Substitutions in a nanobody directed at an MliC family protein

The starting design was a nanobody (VHH) that sat with all three CDRs against the strands and adjoining loops of its target, an MliC family protein from Paracoccaceae. All structures and binding outcomes described here were computed rather than measured.

Target sequence: MKRTISSAILLALSSSAALADTSLSVGLQLVDAQLTTSTYACGEIPSIEVRYVLSGAESLALVPVEDEQRIFVQVVAASGARYVSGQYEWWVKGEDGMLTDLIAEDRLMTCEAES

Starting design: ELQLVESGGGLVQAGGSLTVSCAASGSTFGIISMGWSRQAPGKERELVAEIRVGGRTNYADTVKGRFTISRDNAKNTLYLQMNSLKPEDTAMYYCAAKAFDPDGDDEYTYWGQGTQVTVSG

Numbering is sequential along each chain and follows no antibody scheme. In CDR3, F100 lay across target W91, V92, D96, G97 and M98, while P102 and D103 leaned on target W91. CDR2 met an acidic patch, with R52 paired to target D96 and E112 and R56 to target E95. Binder I32 and V53 rested on target T110, and framework N73 hydrogen-bonded to target E44. Each design was made from the template, meaning the best design so far. Substituted residues always belong to the binder, and their contact partners to the target.

1. G30N+R56W changed a glycine that grazed target M98 and T110 and the arginine paired with E95. The design was strongly disfavored by the calculation. It could not be placed reliably on the target, so the cost of losing the salt bridge could not be separated from that of replacing the glycine.

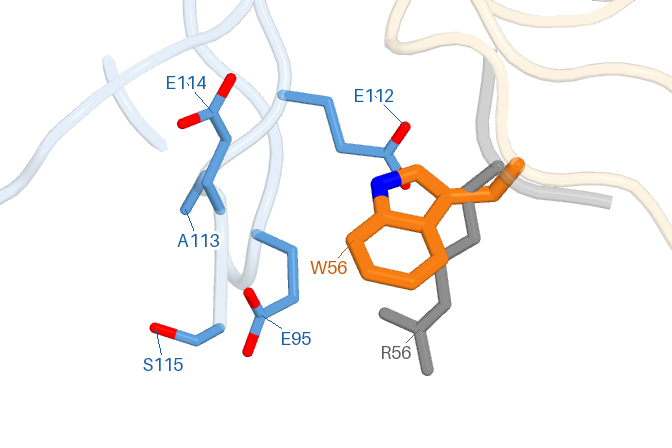
R56W near target E95 and E112, with the old side chain gray, the new one orange and target residues blue. The close-ups each come from a single predicted structure, whose polar contacts are dashed; the text follows the consensus of the predictions, so the two can differ.

2. F29Y+R52Y replaced a CDR1 phenylalanine with no regular partner and the arginine bridging target D96 and E112. Predicted binding was about the same, and the template stayed. Y29 brushed R107, and Y52 still lay against E112. A broad aromatic side chain may partly make up for the lost salt bridges, although Y29 could have masked a cost.

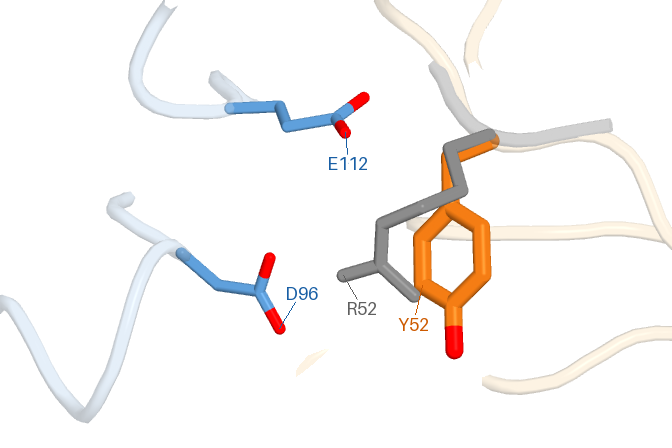
R52Y beside target D96 and E112.

3. G30H+V53L altered the glycine near target M98 and T110 and the valine resting on T110 and C111. This design underperformed badly in silico. No dependable binding geometry emerged; both substitutions added bulk near T110, so crowding is a possible cause.

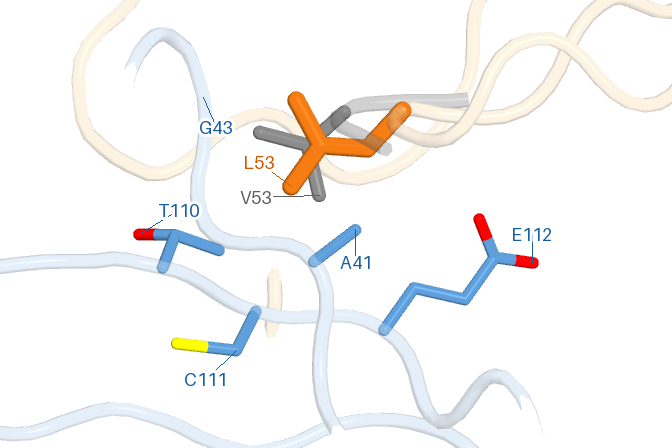
V53L among target G43, T110 and C111.

4. F29R+I31F+V53T changed the unengaged F29, an isoleucine that skimmed target T110, and the valine on T110 and C111. The design was predicted to bind more tightly and became the template. R29 formed a salt bridge with target D106 and hydrogen bonds to R107 and T110. T53 kept the valine's packing and added hydrogen bonds to the backbone of G43 and T110, while F31 remained peripheral. The new charge pair is a plausible contributor, though no substitution was tested alone.

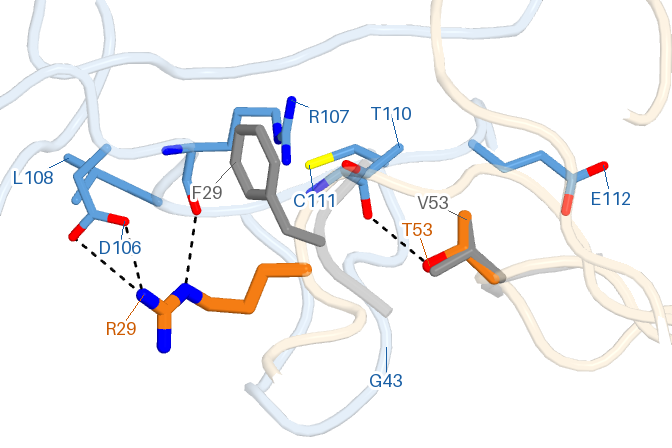
V53T and F29R with target G43, D106, R107 and T110.

5. T53V+G54S restored valine where threonine had bonded to target G43 and T110, and replaced a glycine whose backbone bonded to E112. The calculation favored the pair, and both were carried forward. V53 packed against T110 and C111, and S54 both hydrogen-bonded to E112 and rested on it. The threonine's polar contacts were apparently dispensable here, and a small hydroxyl side chain seems well suited to the neighboring carboxylate.

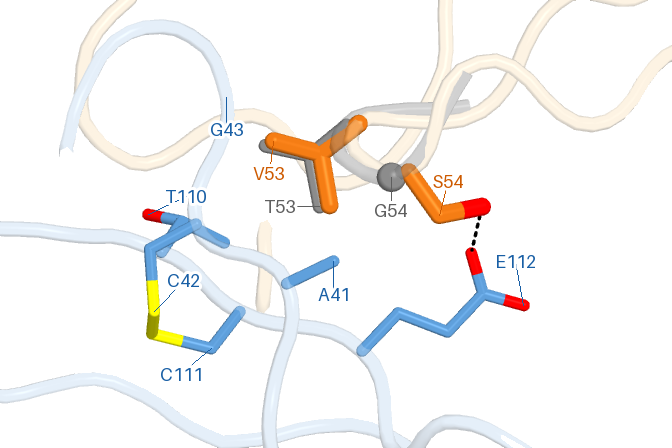
T53V and G54S with target T110, C111 and E112.

6. R52G+G104M removed the arginine paired with target D96 and E112 and enlarged a CDR3 glycine at the edge of K93. The result was a large predicted loss. G52 scarcely reached E112, and M104 made only a backbone hydrogen bond to K93. Binder V53 left target T110, and binder D103 left W91. Stripping away the arginine's charge and bulk together probably hurt, though the methionine may share the blame.

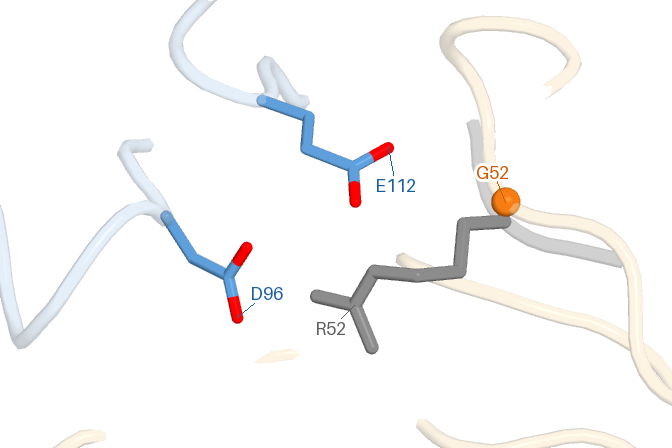
R52G opposite target D96 and E112.

7. I32N+G104W exchanged an isoleucine lying on target D96 and T110 and the same glycine near K93. By the score, this design was far inferior. N32 hydrogen-bonded to D96 but gave up T110, W104 found little to touch, and binder F100 lost target V92. The new hydrogen bond may have been a poor trade for nonpolar packing.

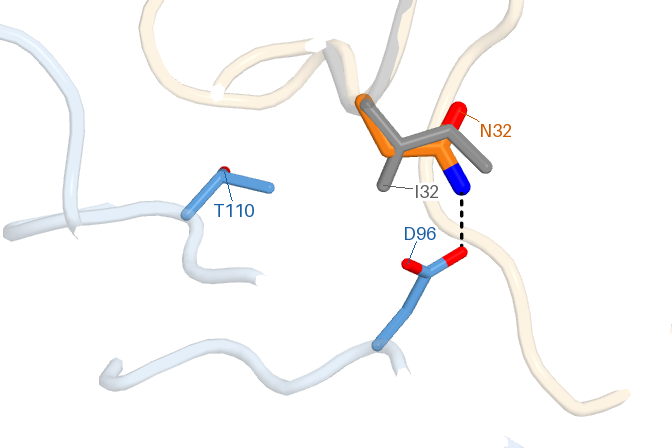
I32N next to target D96 and T110.

8. F31I+D103L returned isoleucine to a position that only skimmed target T110 and replaced the aspartate lying on W91. The design outperformed the template in silico and took its place. I31 stayed marginal, whereas L103 packed against both A78 and W91. Leucine should suit a methyl group and an indole ring better than a carboxylate does, making it the likelier source of the gain, although the two substitutions were not separated.

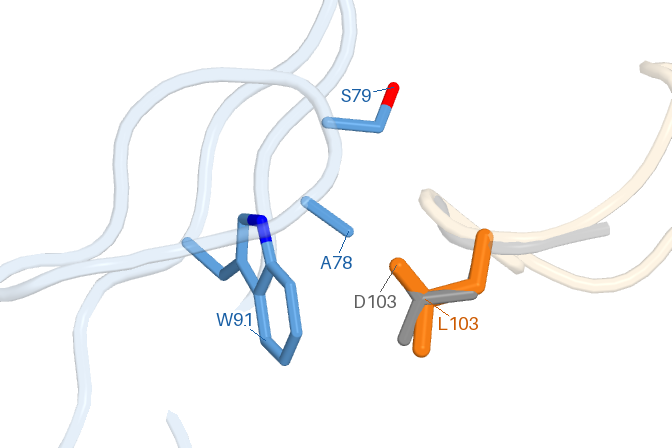
D103L with target A78, S79 and W91.

9. R52S+S54R swapped the arginine bridging target D96 and E112 with the serine bonded to E112. Binding was predicted to be much weaker. S52 hydrogen-bonded to E112, and R54 lay along E112 and E114 and bonded to the A113 backbone, but it formed no salt bridge. Net charge was unchanged, which suggests that the placement of the arginine mattered.

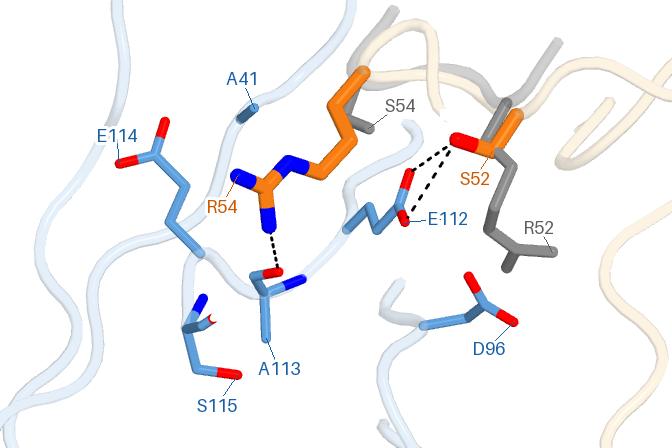
S54R and R52S with target D96, E112, A113 and E114.

10. S54K+R56N replaced the serine on target E112 and an arginine that by now paired with both E95 and E112. The calculation heavily disfavored the combination. K54 took over a salt bridge to E95, but N56 had no lasting contact, and binder V53 slipped off target C111. A lysine reaching one glutamate apparently could not replace the original arrangement.

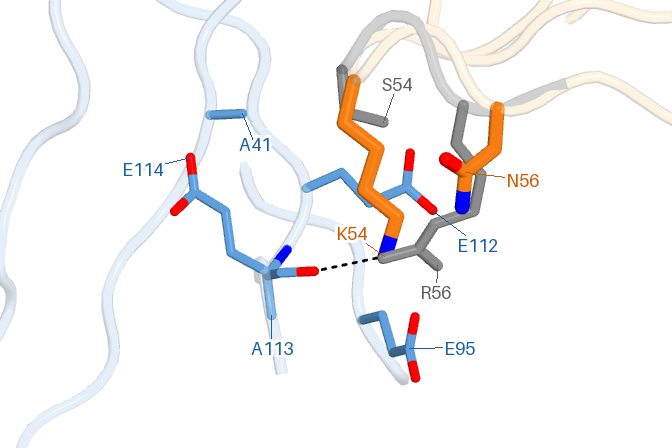
S54K and R56N near target E95, E112 and A113.

11. G30V+R56Y changed the glycine whose backbone now hydrogen-bonded to target T110 and the arginine between E95 and E112. A large predicted loss followed, with no trustworthy model of the complex. Valine may have strained a backbone conformation open to glycine, and tyrosine lacks the charge to pair with glutamates, but neither explanation could be checked against contacts.

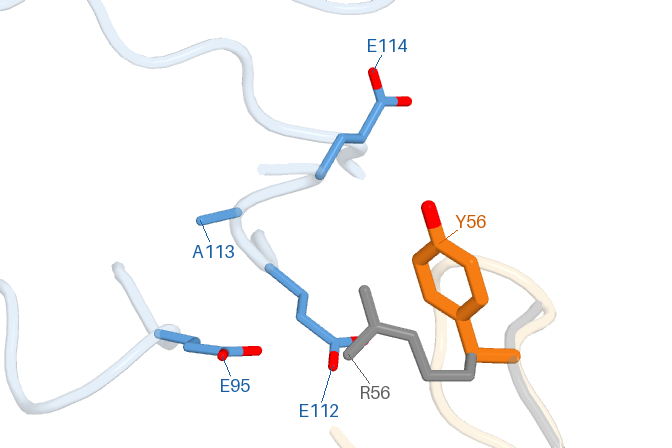
R56Y laid onto the earlier design's pose, near target E95 and E112.

12. R29G+S54D+R56K altered the arginine on target D106 and R107, the serine on E112, and the arginine on E95 and E112. The design fell far below the template in silico. Its placement was uncertain, but removing one salt bridge and setting a carboxylate beside E112 would both be expected to cost affinity. Whether lysine alone could serve at 56 remained open.

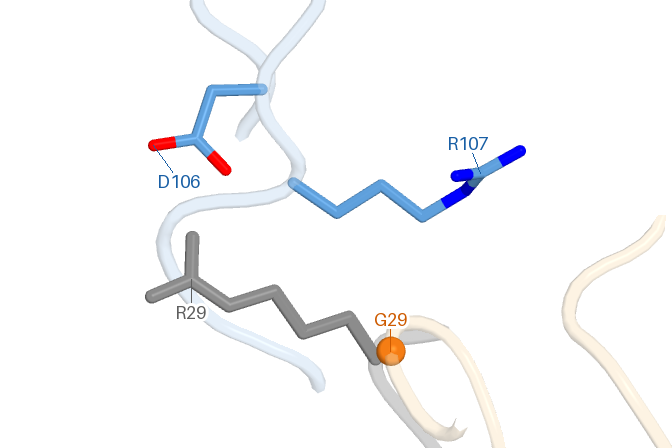
R29G laid onto the earlier design's pose, beside target D106 and R107.

13. V53Y+S54I enlarged the valine on target T110 and C111 and the serine on E112. This design was predicted to bind much more weakly. Y53 lay on G43 and T110, and I54 on A41 and E112 without the serine's hydrogen bond. Binder R56, N73 and F100 lost interactions with target E95, E44 and V92, respectively, as though the added bulk had shifted the whole nanobody.

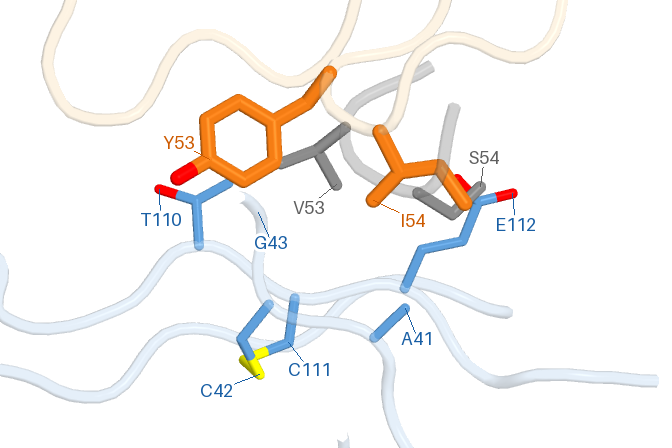
V53Y and S54I among target A41, G43, T110 and E112.

14. S54R+R56T substituted the serine bonded to target E112 and the arginine paired with E95 and E112. It was inferior by the score. R54 stretched over E112 and E114 without forming a salt bridge, T56 found no stable partner, and binder V53 moved from target T110 and C111 to C42. The lost charge pairs probably mattered, but the contacts do not explain why the drop was smaller than in design 10.

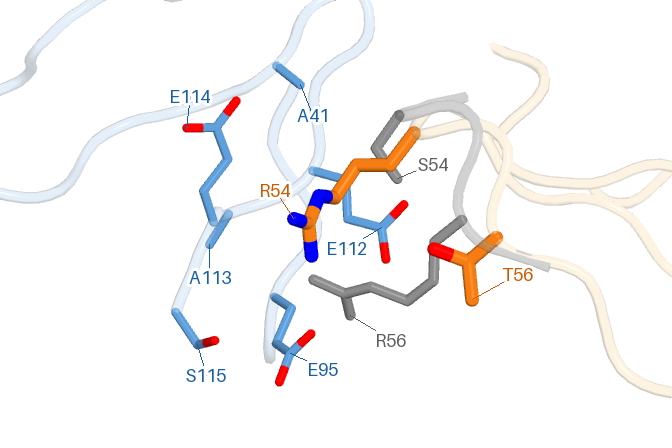
S54R and R56T with target E95, E112 and E114.

15. G30Q+V53H+P102V touched all three CDRs: the glycine bonded to target T110, the valine on T110 and C111, and a proline that packed against W91 and K93 while its backbone bonded to S79 and K93. The predicted loss was large. With no credible bound arrangement, it could not be assigned to any one substitution.

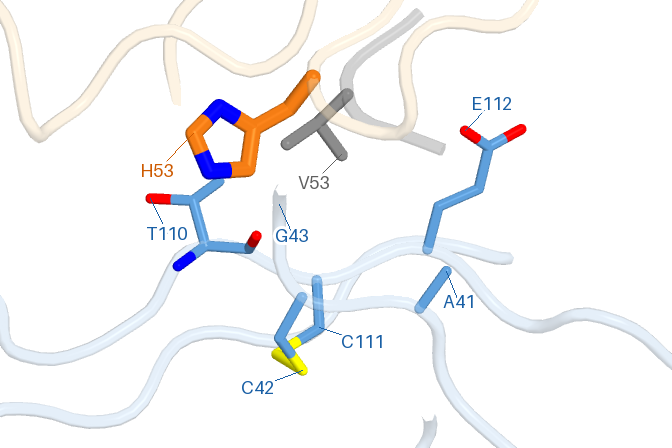
V53H near target G43, T110 and C111.

16. V53L+S54R+F100L changed the valine on target T110 and C111, the serine on E112, and the phenylalanine spanning W91, V92 and D96 through M98. The design underperformed by a wide margin in silico, and its position on the target was unresolved. Leucine may cover those strands less well than a flat ring, but both CDR2 substitutions had also appeared in other disfavored designs.

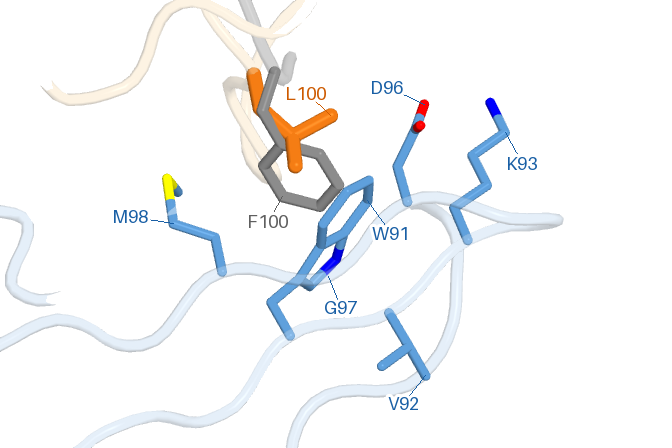
F100L over target W91, V92, G97 and M98.

17. I32R+R52Q replaced the isoleucine on target D96 and T110 and the arginine bridging D96 and E112. Much weaker binding was predicted. R32 picked up a salt bridge to D96 but left T110, Q52 merely rested on E112, and binder G30 lost its hydrogen bond to target T110. Recovering one charge pair from CDR1 seemingly came at the expense of that loop's seating.

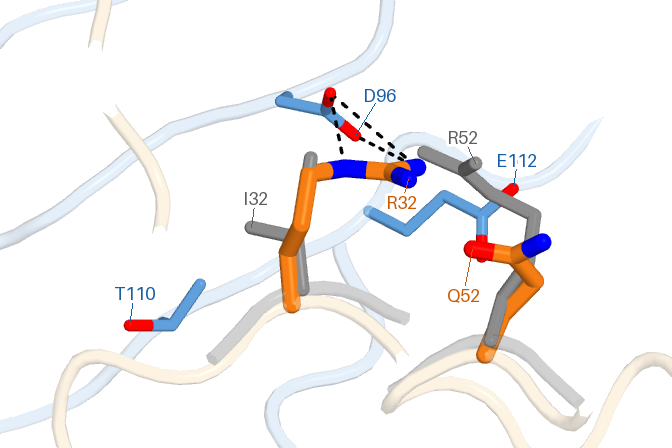
I32R and R52Q with target D96, T110 and E112.

18. I31T+S54M changed the isoleucine skimming target T110 and the serine bonded to E112. The calculation strongly disfavored this design. T31 remained peripheral, while M54 spread over A41, E112 and E114, and binder V53 lost both target T110 and C111. The longer side chain may have gained its contacts by lifting its neighbor off the strand.

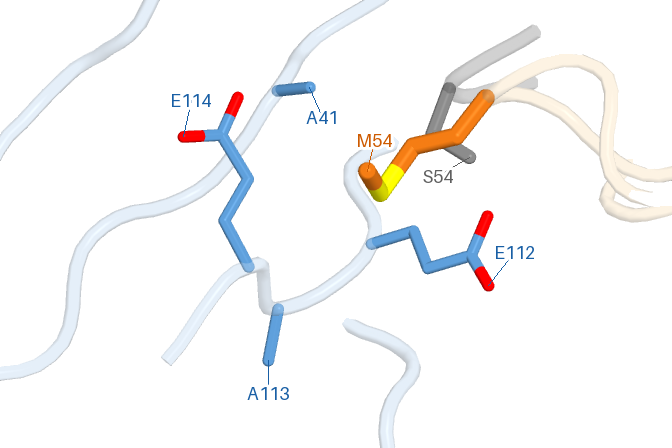
S54M among target A41, E112 and E114.

19. R29N+S54V replaced the arginine on target D106 and R107 and the serine on E112. The result was far inferior by the score. N29 still touched R107 but had no salt bridge, V54 met A41 and E112 without a hydrogen bond, and binder V53 again came away from target T110 and C111. The missing polar interactions and the displaced valine probably both contributed.

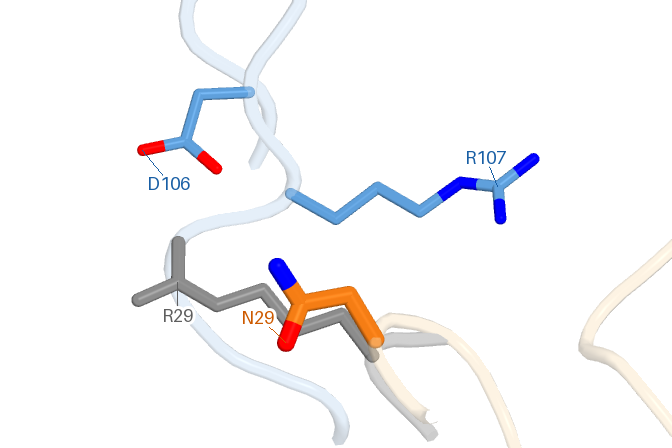
R29N beside target D106 and R107.

The best design overall was design 8, which was predicted to bind far more tightly than the start and had a confidently modelled interface. Because positions 31 and 53 had reverted, it differed from the start only by F29R+G54S+D103L.

Final design: ELQLVESGGGLVQAGGSLTVSCAASGSTRGIISMGWSRQAPGKERELVAEIRVSGRTNYADTVKGRFTISRDNAKNTLYLQMNSLKPEDTAMYYCAAKAFDPLGDDEYTYWGQGTQVTVSG

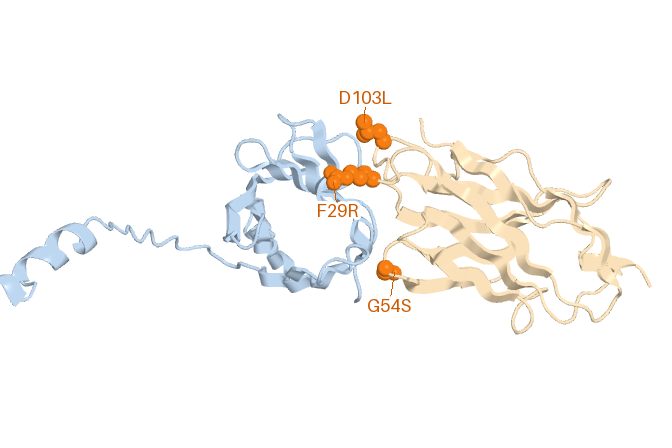
The whole final complex, with the target pale blue, the binder pale orange and the side chains that differ from the start as orange spheres.

The predictions favor a binder that meets this target's acidic residues with well-placed arginines: R29 against target D106, R52 against D96 and E112, and R56 against E95 and E112. Designs that moved a positive charge to binder position 32 or 54 were disfavored, as was every design that replaced R56. Position 52 may need size as much as charge, since a design with tyrosine there held level, whereas those with glycine, serine or glutamine fell sharply.

Around target W91, the predictions favor nonpolar CDR3 side chains: F100 across the strands, P102 against W91 and K93, and L103 reaching A78. Along target T110 to E112, they favor a close fit, with binder G30 and I32 in CDR1, a small branched residue such as valine or threonine at 53, and serine at 54. Framework N73 adds a hydrogen bond to target E44, while binder position 31 makes little contact.

The changes to avoid, by these calculations, are a side chain at 30, a polar replacement at 32, and anything larger than valine at 53 or serine at 54. Bigger residues at 54 often made new contacts while binder V53 lost its own. All substitutions were made in combination, so these preferences are inferred from the pattern across designs.